# Varying a nanobody against a bacterial sigma-54 dependent DNA-binding response regulator

The target, a sigma-54 dependent DNA-binding response regulator: MFQRKILIIDDEDVICKACKMVLNEQEFSCDHCLSGVEGLERVMNGSYDMLLLDMKLKDMDGMEILERVKKEKPDLYVIVITGYSTLANTVKAMKLGANDYLSKPFADHELIKAVKDLLNNDLLNKDQ

The starting nanobody, numbered sequentially along its chain: QVQLQESGGGLVQAGGSLRLSCAASGSRGGIPFYGWYRQAPGKQRELVAHSLRSGFTLYADSVKGRFTISRDNAKNTVYLQMNSLKPEDTAVYYCNALLVARGGRVLDYWGQGTQVTVSS

All structures and binding outcomes here are computed predictions, with no experiment behind them.

## Variant 1

Binder Pro32 rests on target Met94, Tyr59 grazes Leu87, the Gly103 backbone hydrogen-bonds to Asp75, and Val106 lies against Lys95. Is the P32K, Y59I, G103N, V106L variant predicted to bind more tightly than the starting design?

No, predicted binding is far weaker, and the starting design stays. No reliable bound structure emerges, so contacts cannot explain the loss.

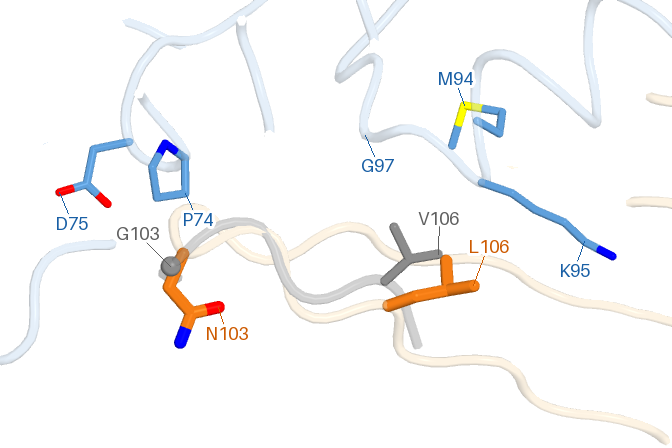
V106L and G103N are shown near target Asp75 and Lys95, with old side chains gray, new ones orange and target residues blue. In every panel, a dashed line is a polar contact in that particular model; the text goes by what most predictions agree on, which may be fewer bonds.

## Variant 2

Binder Gly29 has no lasting contact, while Phe56 covers target Ser85, Tyr101 and Ser103. With G29R and F56P, would this become a poorer binder?

No, it is predicted to be a better one, and both substitutions are kept. Arg29 brushes target Asn121 and Asn125, and Pro56 retains only Ser103. Binder Ser54 gains a hydrogen bond to target Asp100, and Gly55 pairs backbones with Tyr101. A reshaped CDR2 loop may offset the lost ring, but neither substitution can be credited alone.

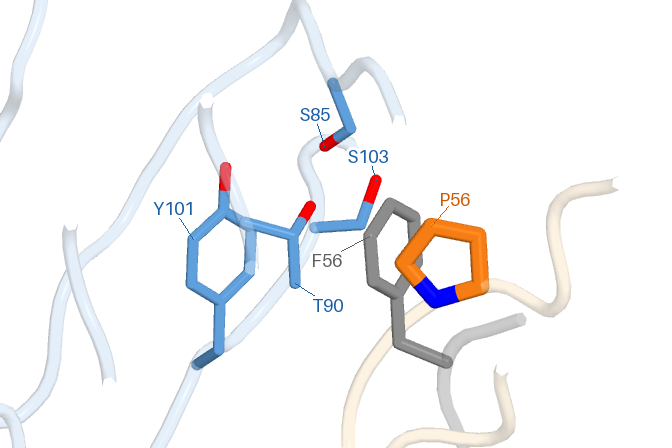
F56P is shown beside target Ser85, Tyr101 and Ser103.

## Variant 3

Binder Pro56 touches target Ser103, and Leu58 lies along Ser85, Thr86 and Leu87. How do P56L and L58K affect the thermodynamic favourability of binding?

It is predicted to go down, so neither is kept. Leu56 still meets target Ser103, while Lys58 bonds to the Ser85 backbone but leaves Thr86. Binder Arg53 gains a salt bridge to target Asp117, which apparently cannot make up for losing the new hydrogen bonds of binder Ser54 and Gly55.

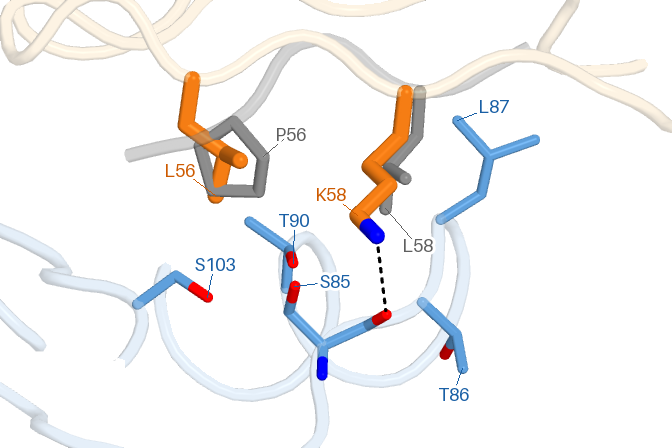
L58K and P56L appear with target Ser85, Thr86, Leu87 and Ser103.

## Variant 4

Binder Gly30 has no stable partner, and Leu98 only skims target Met94 and Lys95. Does the G30H, L98V variant bind more tightly than the best design so far?

No, modelled binding is weaker, and the pair is dropped. His30 grazes target Asp117 and Val98 settles on Met94. Binder Phe33 moves from target Val91 toward Asp100 and Tyr101, and Pro32 leaves Met94, suggesting disturbed hydrophobic packing.

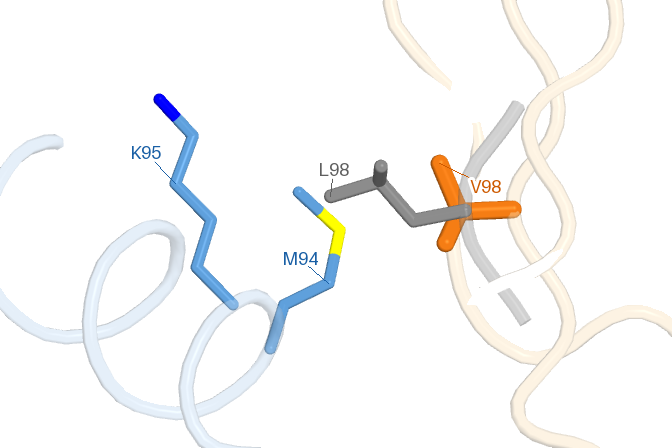
L98V is drawn with target Met94 and Lys95.

## Variant 5

Binder Arg29 brushes target Asn121 and Asn125, Arg53 forms a salt bridge with Asp100, Pro56 touches Ser103, and Gly104 pairs backbones with Pro74. Would R29Y, R53Q, P56G and G104S make a poorer binder?

Yes, a far poorer one by prediction, so all are discarded. Ser104 adds hydrogen bonds to target Lys70 and Pro74, but Tyr29 and Gln53 make only glancing contacts and Gly56 no steady one. Losing the salt bridge and loosening CDR2 with glycine may both contribute.

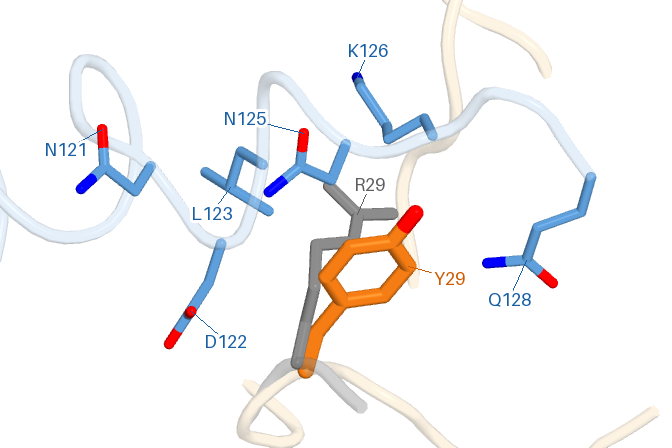
R29Y is shown near target Asn121, Leu123, Asn125 and Gln128.

## Variant 6

Binder Pro56 meets target Ser103, Leu58 spans Ser85 to Leu87, and the Gly103 and Gly104 backbones bond to Asp75 and Pro74. What do P56N, L58D, G103S and G104L do to the favourability of binding?

Computed favourability falls sharply, and none is retained. Binder Ser103 adds a bond to target Asp75, and Leu104 contacts Lys70, Pro74 and Gly97. However, Asp58 holds only target Leu87, and binder Ser54 and Gly55 lose hydrogen bonds. The CDR2 losses probably outweigh the CDR3 gains.

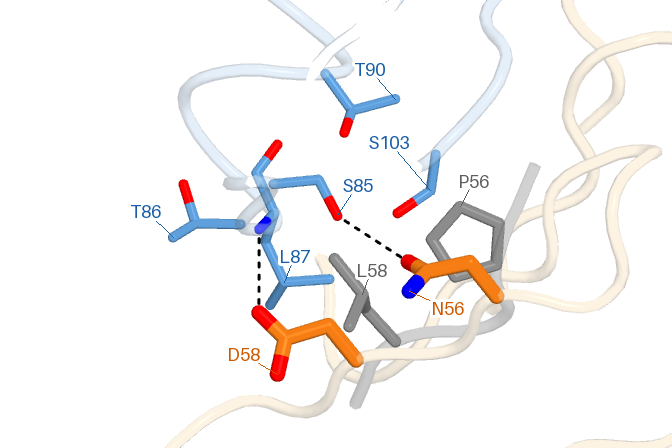
L58D and P56N appear beside target Ser85, Leu87 and Ser103.

## Variant 7

Binder Leu52 sits against target Thr90 and Tyr101, Leu58 against Ser85 to Leu87, and Val100 against Gly97, while Asp108 grazes Lys95. Do L52I, L58K, V100Q and D108W tighten binding?

No, binding is predicted to be much weaker, and the variant is set aside. Its placement on the target is too uncertain to reveal a cause.

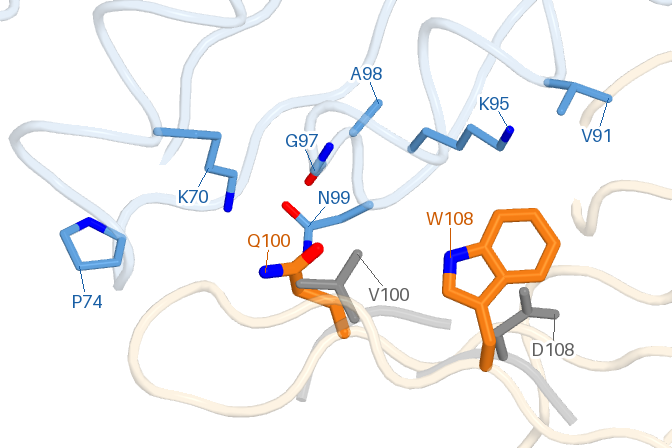
V100Q and D108W are drawn with target Lys95, Gly97 and Asn99.

## Variant 8

Binder Pro32 contacts target Met94, and Leu52 contacts Thr90 and Tyr101. Suppose P32N and L52M are present: does the binder become poorer?

Yes, it is expected to be poorer, and neither stays. Asn32 bonds to the backbone of target Asn99, and Met52 additionally reaches Met94. Binder Phe33 loses target Val91, Leu58 loses Thr86, and Arg53 loses its Asp100 salt bridge, which together may cost more than the additions return.

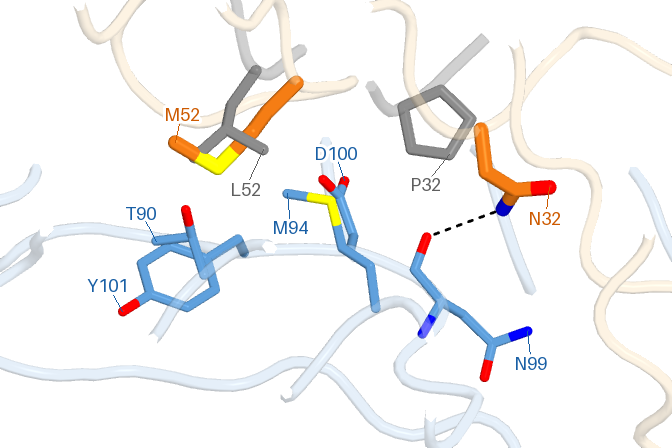
L52M and P32N are shown with target Thr90, Met94, Asn99 and Tyr101.

## Variant 9

Binder His50 lies on target Leu87 and Thr90, Leu52 on Thr90 and Tyr101, Pro56 on Ser103, and Val100 on Gly97. How is the favourability of binding affected by H50V, L52Q, P56T and V100H?

It is essentially unaffected in the prediction, so variant 2 remains the best design so far. Gln52 adds target Met94, Thr56 bonds to the Tyr101 backbone, and His100 adds Ala98 and Asn99. These gains seem to balance the losses, which include position 50's contact with target Thr90 and the salt bridge of binder Arg53.

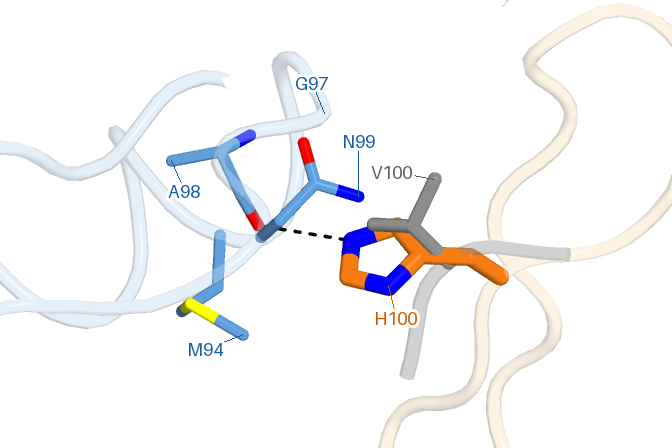
V100H appears beside target Gly97, Ala98 and Asn99.

## Variant 10

Binder Arg53 pairs with target Asp100, Leu58 covers Ser85 to Leu87, Arg102 touches Lys126, and Asp108 skims Lys95. Does the R53K, L58S, R102S, D108Y variant bind more tightly?

No, computed binding is far weaker, and nothing carries forward. Lys53 pairs with target Asp117 instead, Tyr108 leans on Lys95, and binder Ser102 makes only faint contacts. Ser58 keeps just target Leu87, so serine may be too small to fill leucine's place.

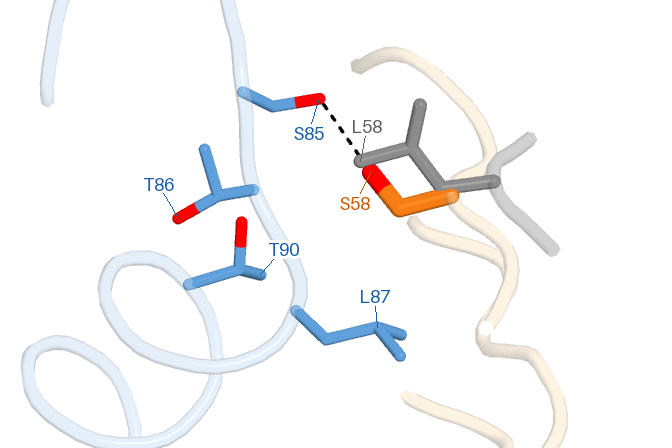
L58S is drawn with target Ser85, Thr86 and Leu87.

## Variant 11

Binder Pro32 rests on target Met94, Leu52 on Thr90 and Tyr101, Val100 on Gly97, and Arg102 on Lys126. Would P32S, L52I, V100I and R102K give a poorer binder?

No, a better one is predicted, and it becomes the best design so far. Ile52 meets target Met94 and Tyr101, Ile100 spans Gly97 and Asn99, and Lys102 bonds to the Gln128 backbone, while binder Ser32 makes only light contact. Binder Leu98 also closes onto target Met94. Better nonpolar packing plausibly outweighs the lost salt bridge of binder Arg53, though no substitution is isolated.

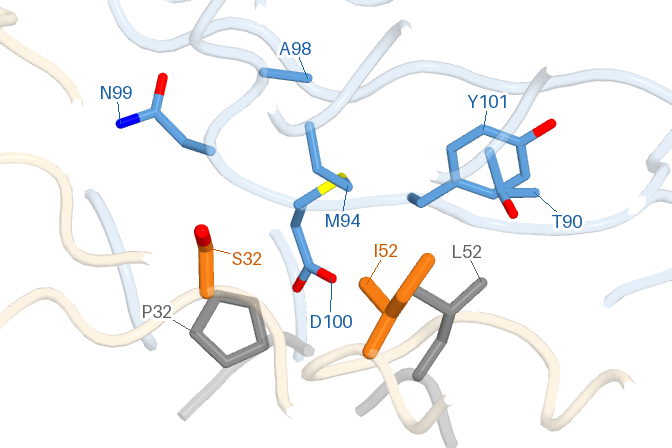
L52I and P32S are shown near target Met94, Asn99 and Tyr101.

## Variant 12

Binder Ser32 brushes target Met94, Ala98 and Asn99, Ile52 contacts Met94 and Tyr101, Gly55 pairs backbones with Tyr101, and Gly103 grazes Pro74 and Asp75. How do S32R, I52Y, G55D and G103T change the favourability of binding?

Predicted favourability drops steeply, and the variant is rejected. Every replacement is larger, so crowding is possible, but there is no dependable complex in which to check.

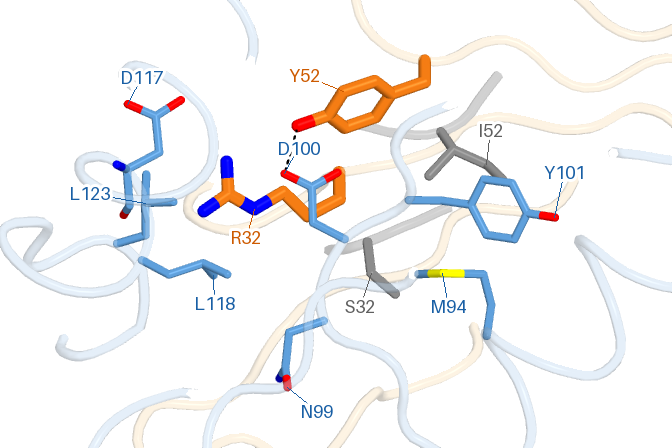
I52Y and S32R appear with target Met94, Asp100 and Tyr101.

## Variant 13

Binder Leu58 runs along target Ser85, Thr86 and Leu87, and Lys102 bonds to Gln128. With L58E and K102R, is binding tighter than in the best design so far?

No, it is modelled as weaker, so variant 11 stands. Glu58 hydrogen-bonds to target Ser85 and the Leu87 backbone but gives up packing against Thr86 and Leu87, while Arg102 returns to Lys126. Exposed hydrogen bonds compete with water and are probably a poor exchange for leucine's hydrophobic contact.

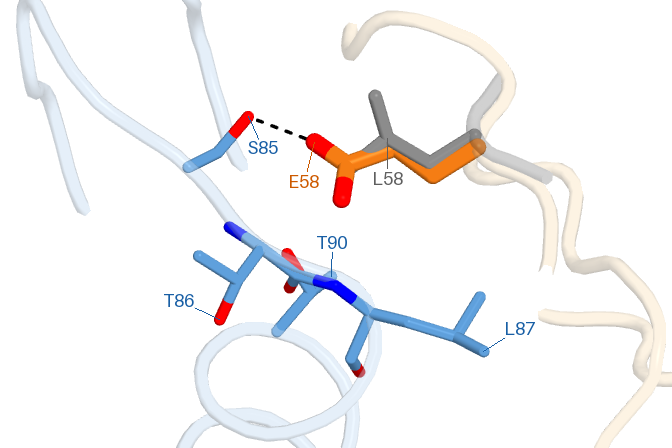
L58E is shown beside target Ser85, Thr86 and Leu87.

## Variant 14

Binder Ser32 skims target Met94, Ala98 and Asn99, Ser54 hydrogen-bonds to Asp100, Pro56 rests on Tyr101, and Gly103 brushes Pro74 and Asp75. Suppose S32T, S54Y, P56L and G103P are introduced: is the binder poorer?

Yes, it is predicted to be far poorer, and all are dropped. Tyr54 reaches target Leu102, Lys113, Ala114 and Asp117, Leu56 adds Ser103, and Pro103 meets Asp75 and Tyr77. Yet the nanobody shifts, and its Phe33 leaves target Val91. Tyrosine may be too bulky for the spot where serine bonds.

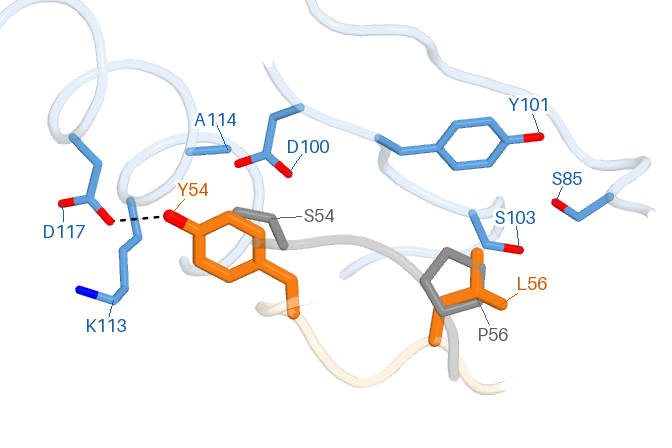
S54Y and P56L are drawn with target Asp100, Tyr101, Ser103 and Asp117.

## Variant 15

Binder Tyr34 makes no consistent contact, and Pro56 touches target Tyr101. How does the favourability of binding respond to Y34F and P56F?

By computation it stays about the same, so neither is adopted. Phe34 remains unengaged, while Phe56 covers target Ser85, Tyr101 and Ser103. Binder Ser54 replaces Gly55 in bonding to the target Tyr101 backbone, and His50 loses a bond to Thr90. The exchanges appear to cancel.

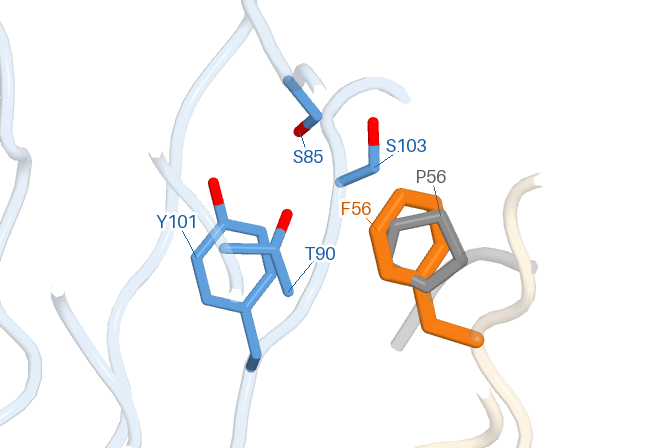
P56F appears with target Ser85, Tyr101 and Ser103.

## Variant 16

Binder Gly30 and Ile31 lack steady contacts, Pro56 rests on target Tyr101, and Lys102 bonds to Gln128. Does the G30R, I31P, P56F, K102R variant bind more tightly?

Yes, it is predicted to bind more tightly, and all four are kept. Binder Arg30 and Arg53 both form salt bridges to target Asp117, although Arg30 also approaches the target's like-charged Lys113. Phe56 covers target Ser85, Tyr101 and Ser103, Arg102 grazes Asp75, and binder Pro31 has no stable partner. Because P56F brings no gain in variant 15, the new charge pairs are a plausible explanation, perhaps helped by proline stiffening CDR1.

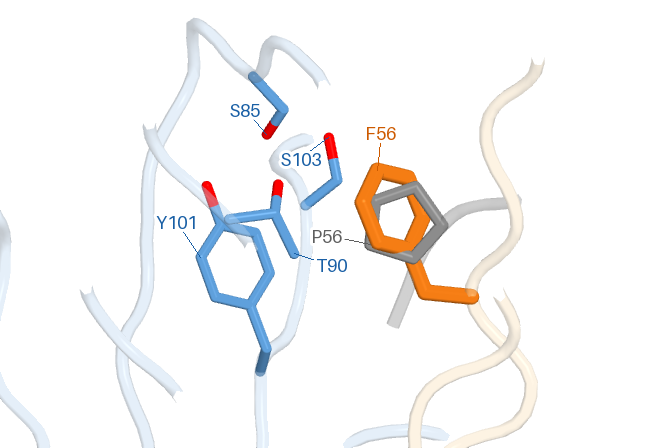
P56F is shown near target Ser85, Thr90, Tyr101 and Ser103.

## Variant 17

Binder Arg29 touches target Asp127, Phe33 sits on Val91 and Met94, and Ser54 bonds to Asp100 and Tyr101, while binder Ala101 is unengaged. Would R29N, F33W, S54K and A101H make the binder poorer?

Yes, much poorer according to the prediction, so none is kept. Binder Asn29, Lys54 and His101 find no lasting partners, and Trp33 trades target Val91 for Tyr101. The nanobody moves, and its Arg30 loses target Asp117. The larger ring and the missing serine bonds are likely contributors.

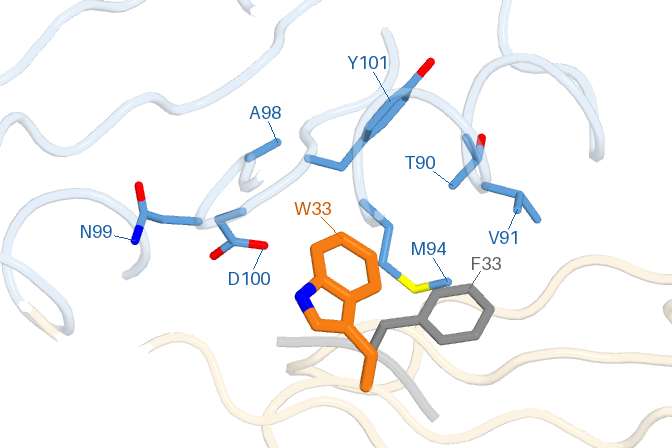
F33W is drawn beside target Val91, Met94 and Tyr101.

## Variant 18

Binder His50 contacts target Leu87 and Thr90, Arg53 engages Asp100, Asp117 and Leu118, Leu98 lies on Met94 and Lys95, and Gly103 bonds to Asp75. How do H50N, R53P, L98G and G103S affect the favourability of binding?

It is predicted to fall greatly, and the variant is discarded. Asn50 meets target Leu87 and Val91, and Pro53 only Met94, while binder Gly98 loses contact and Ser103 scarcely makes any. Both salt bridges to target Asp117 disappear, which probably compounds the loss of leucine packing.

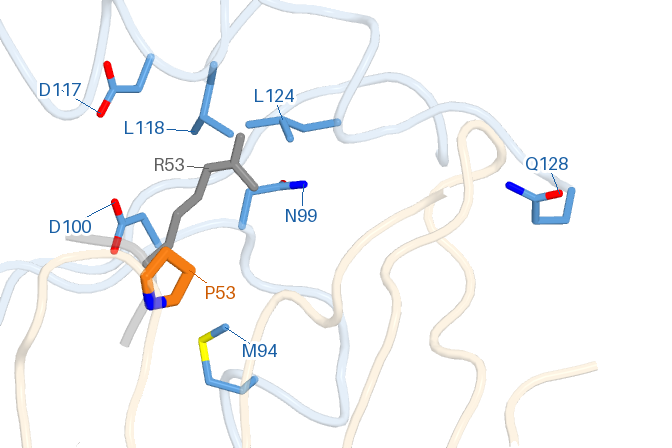
R53P appears with target Met94, Asp100, Asp117 and Leu118.

## What the predictions favour

The best design overall is variant 16: QVQLQESGGGLVQAGGSLRLSCAASGSRRRPSFYGWYRQAPGKQRELVAHSIRSGFTLYADSVKGRFTISRDNAKNTVYLQMNSLKPEDTAVYYCNALLIARGGRVLDYWGQGTQVTVSS

It carries G29R, G30R, I31P, P32S, L52I and V100I, and is predicted to bind far better than the starting nanobody.

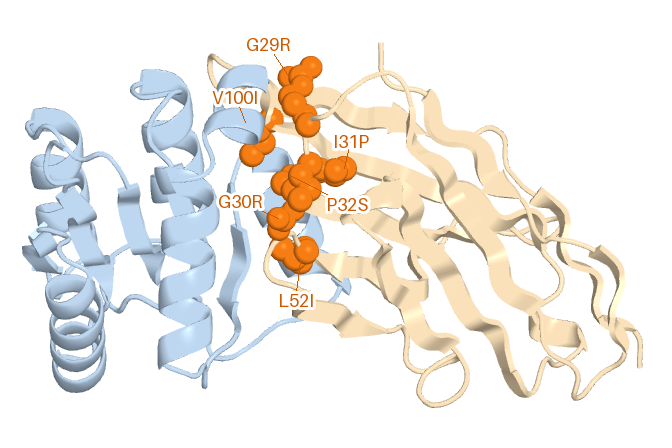
The whole final complex shows the target in pale blue, the binder in pale orange, and side chains that differ from the start as orange spheres.

Since substitutions always come in groups, preferences at single positions are inferences. The predictions favour nonpolar side chains along the target surface from Leu87 to Asn99: binder Leu47 and Leu58 at target Leu87, Phe33 at Val91 and Met94, Ile52 and Leu98 around Met94, Val106 at Lys95, and Ile100 at Gly97 and Asn99.

Beside this patch, they favour a small hydrogen-bonding serine at binder position 54, facing target Asp100 and Tyr101, and arginines at 30 and 53, facing target Asp117. Binder position 56 accepts either phenylalanine or proline.

They disfavour charged or small polar residues at binder position 58, large residues at 54, and changes that pull Phe33 off target Val91. Every variant replacing binder Arg53 or Gly103 also fares far worse, so the predictions favour leaving both in place.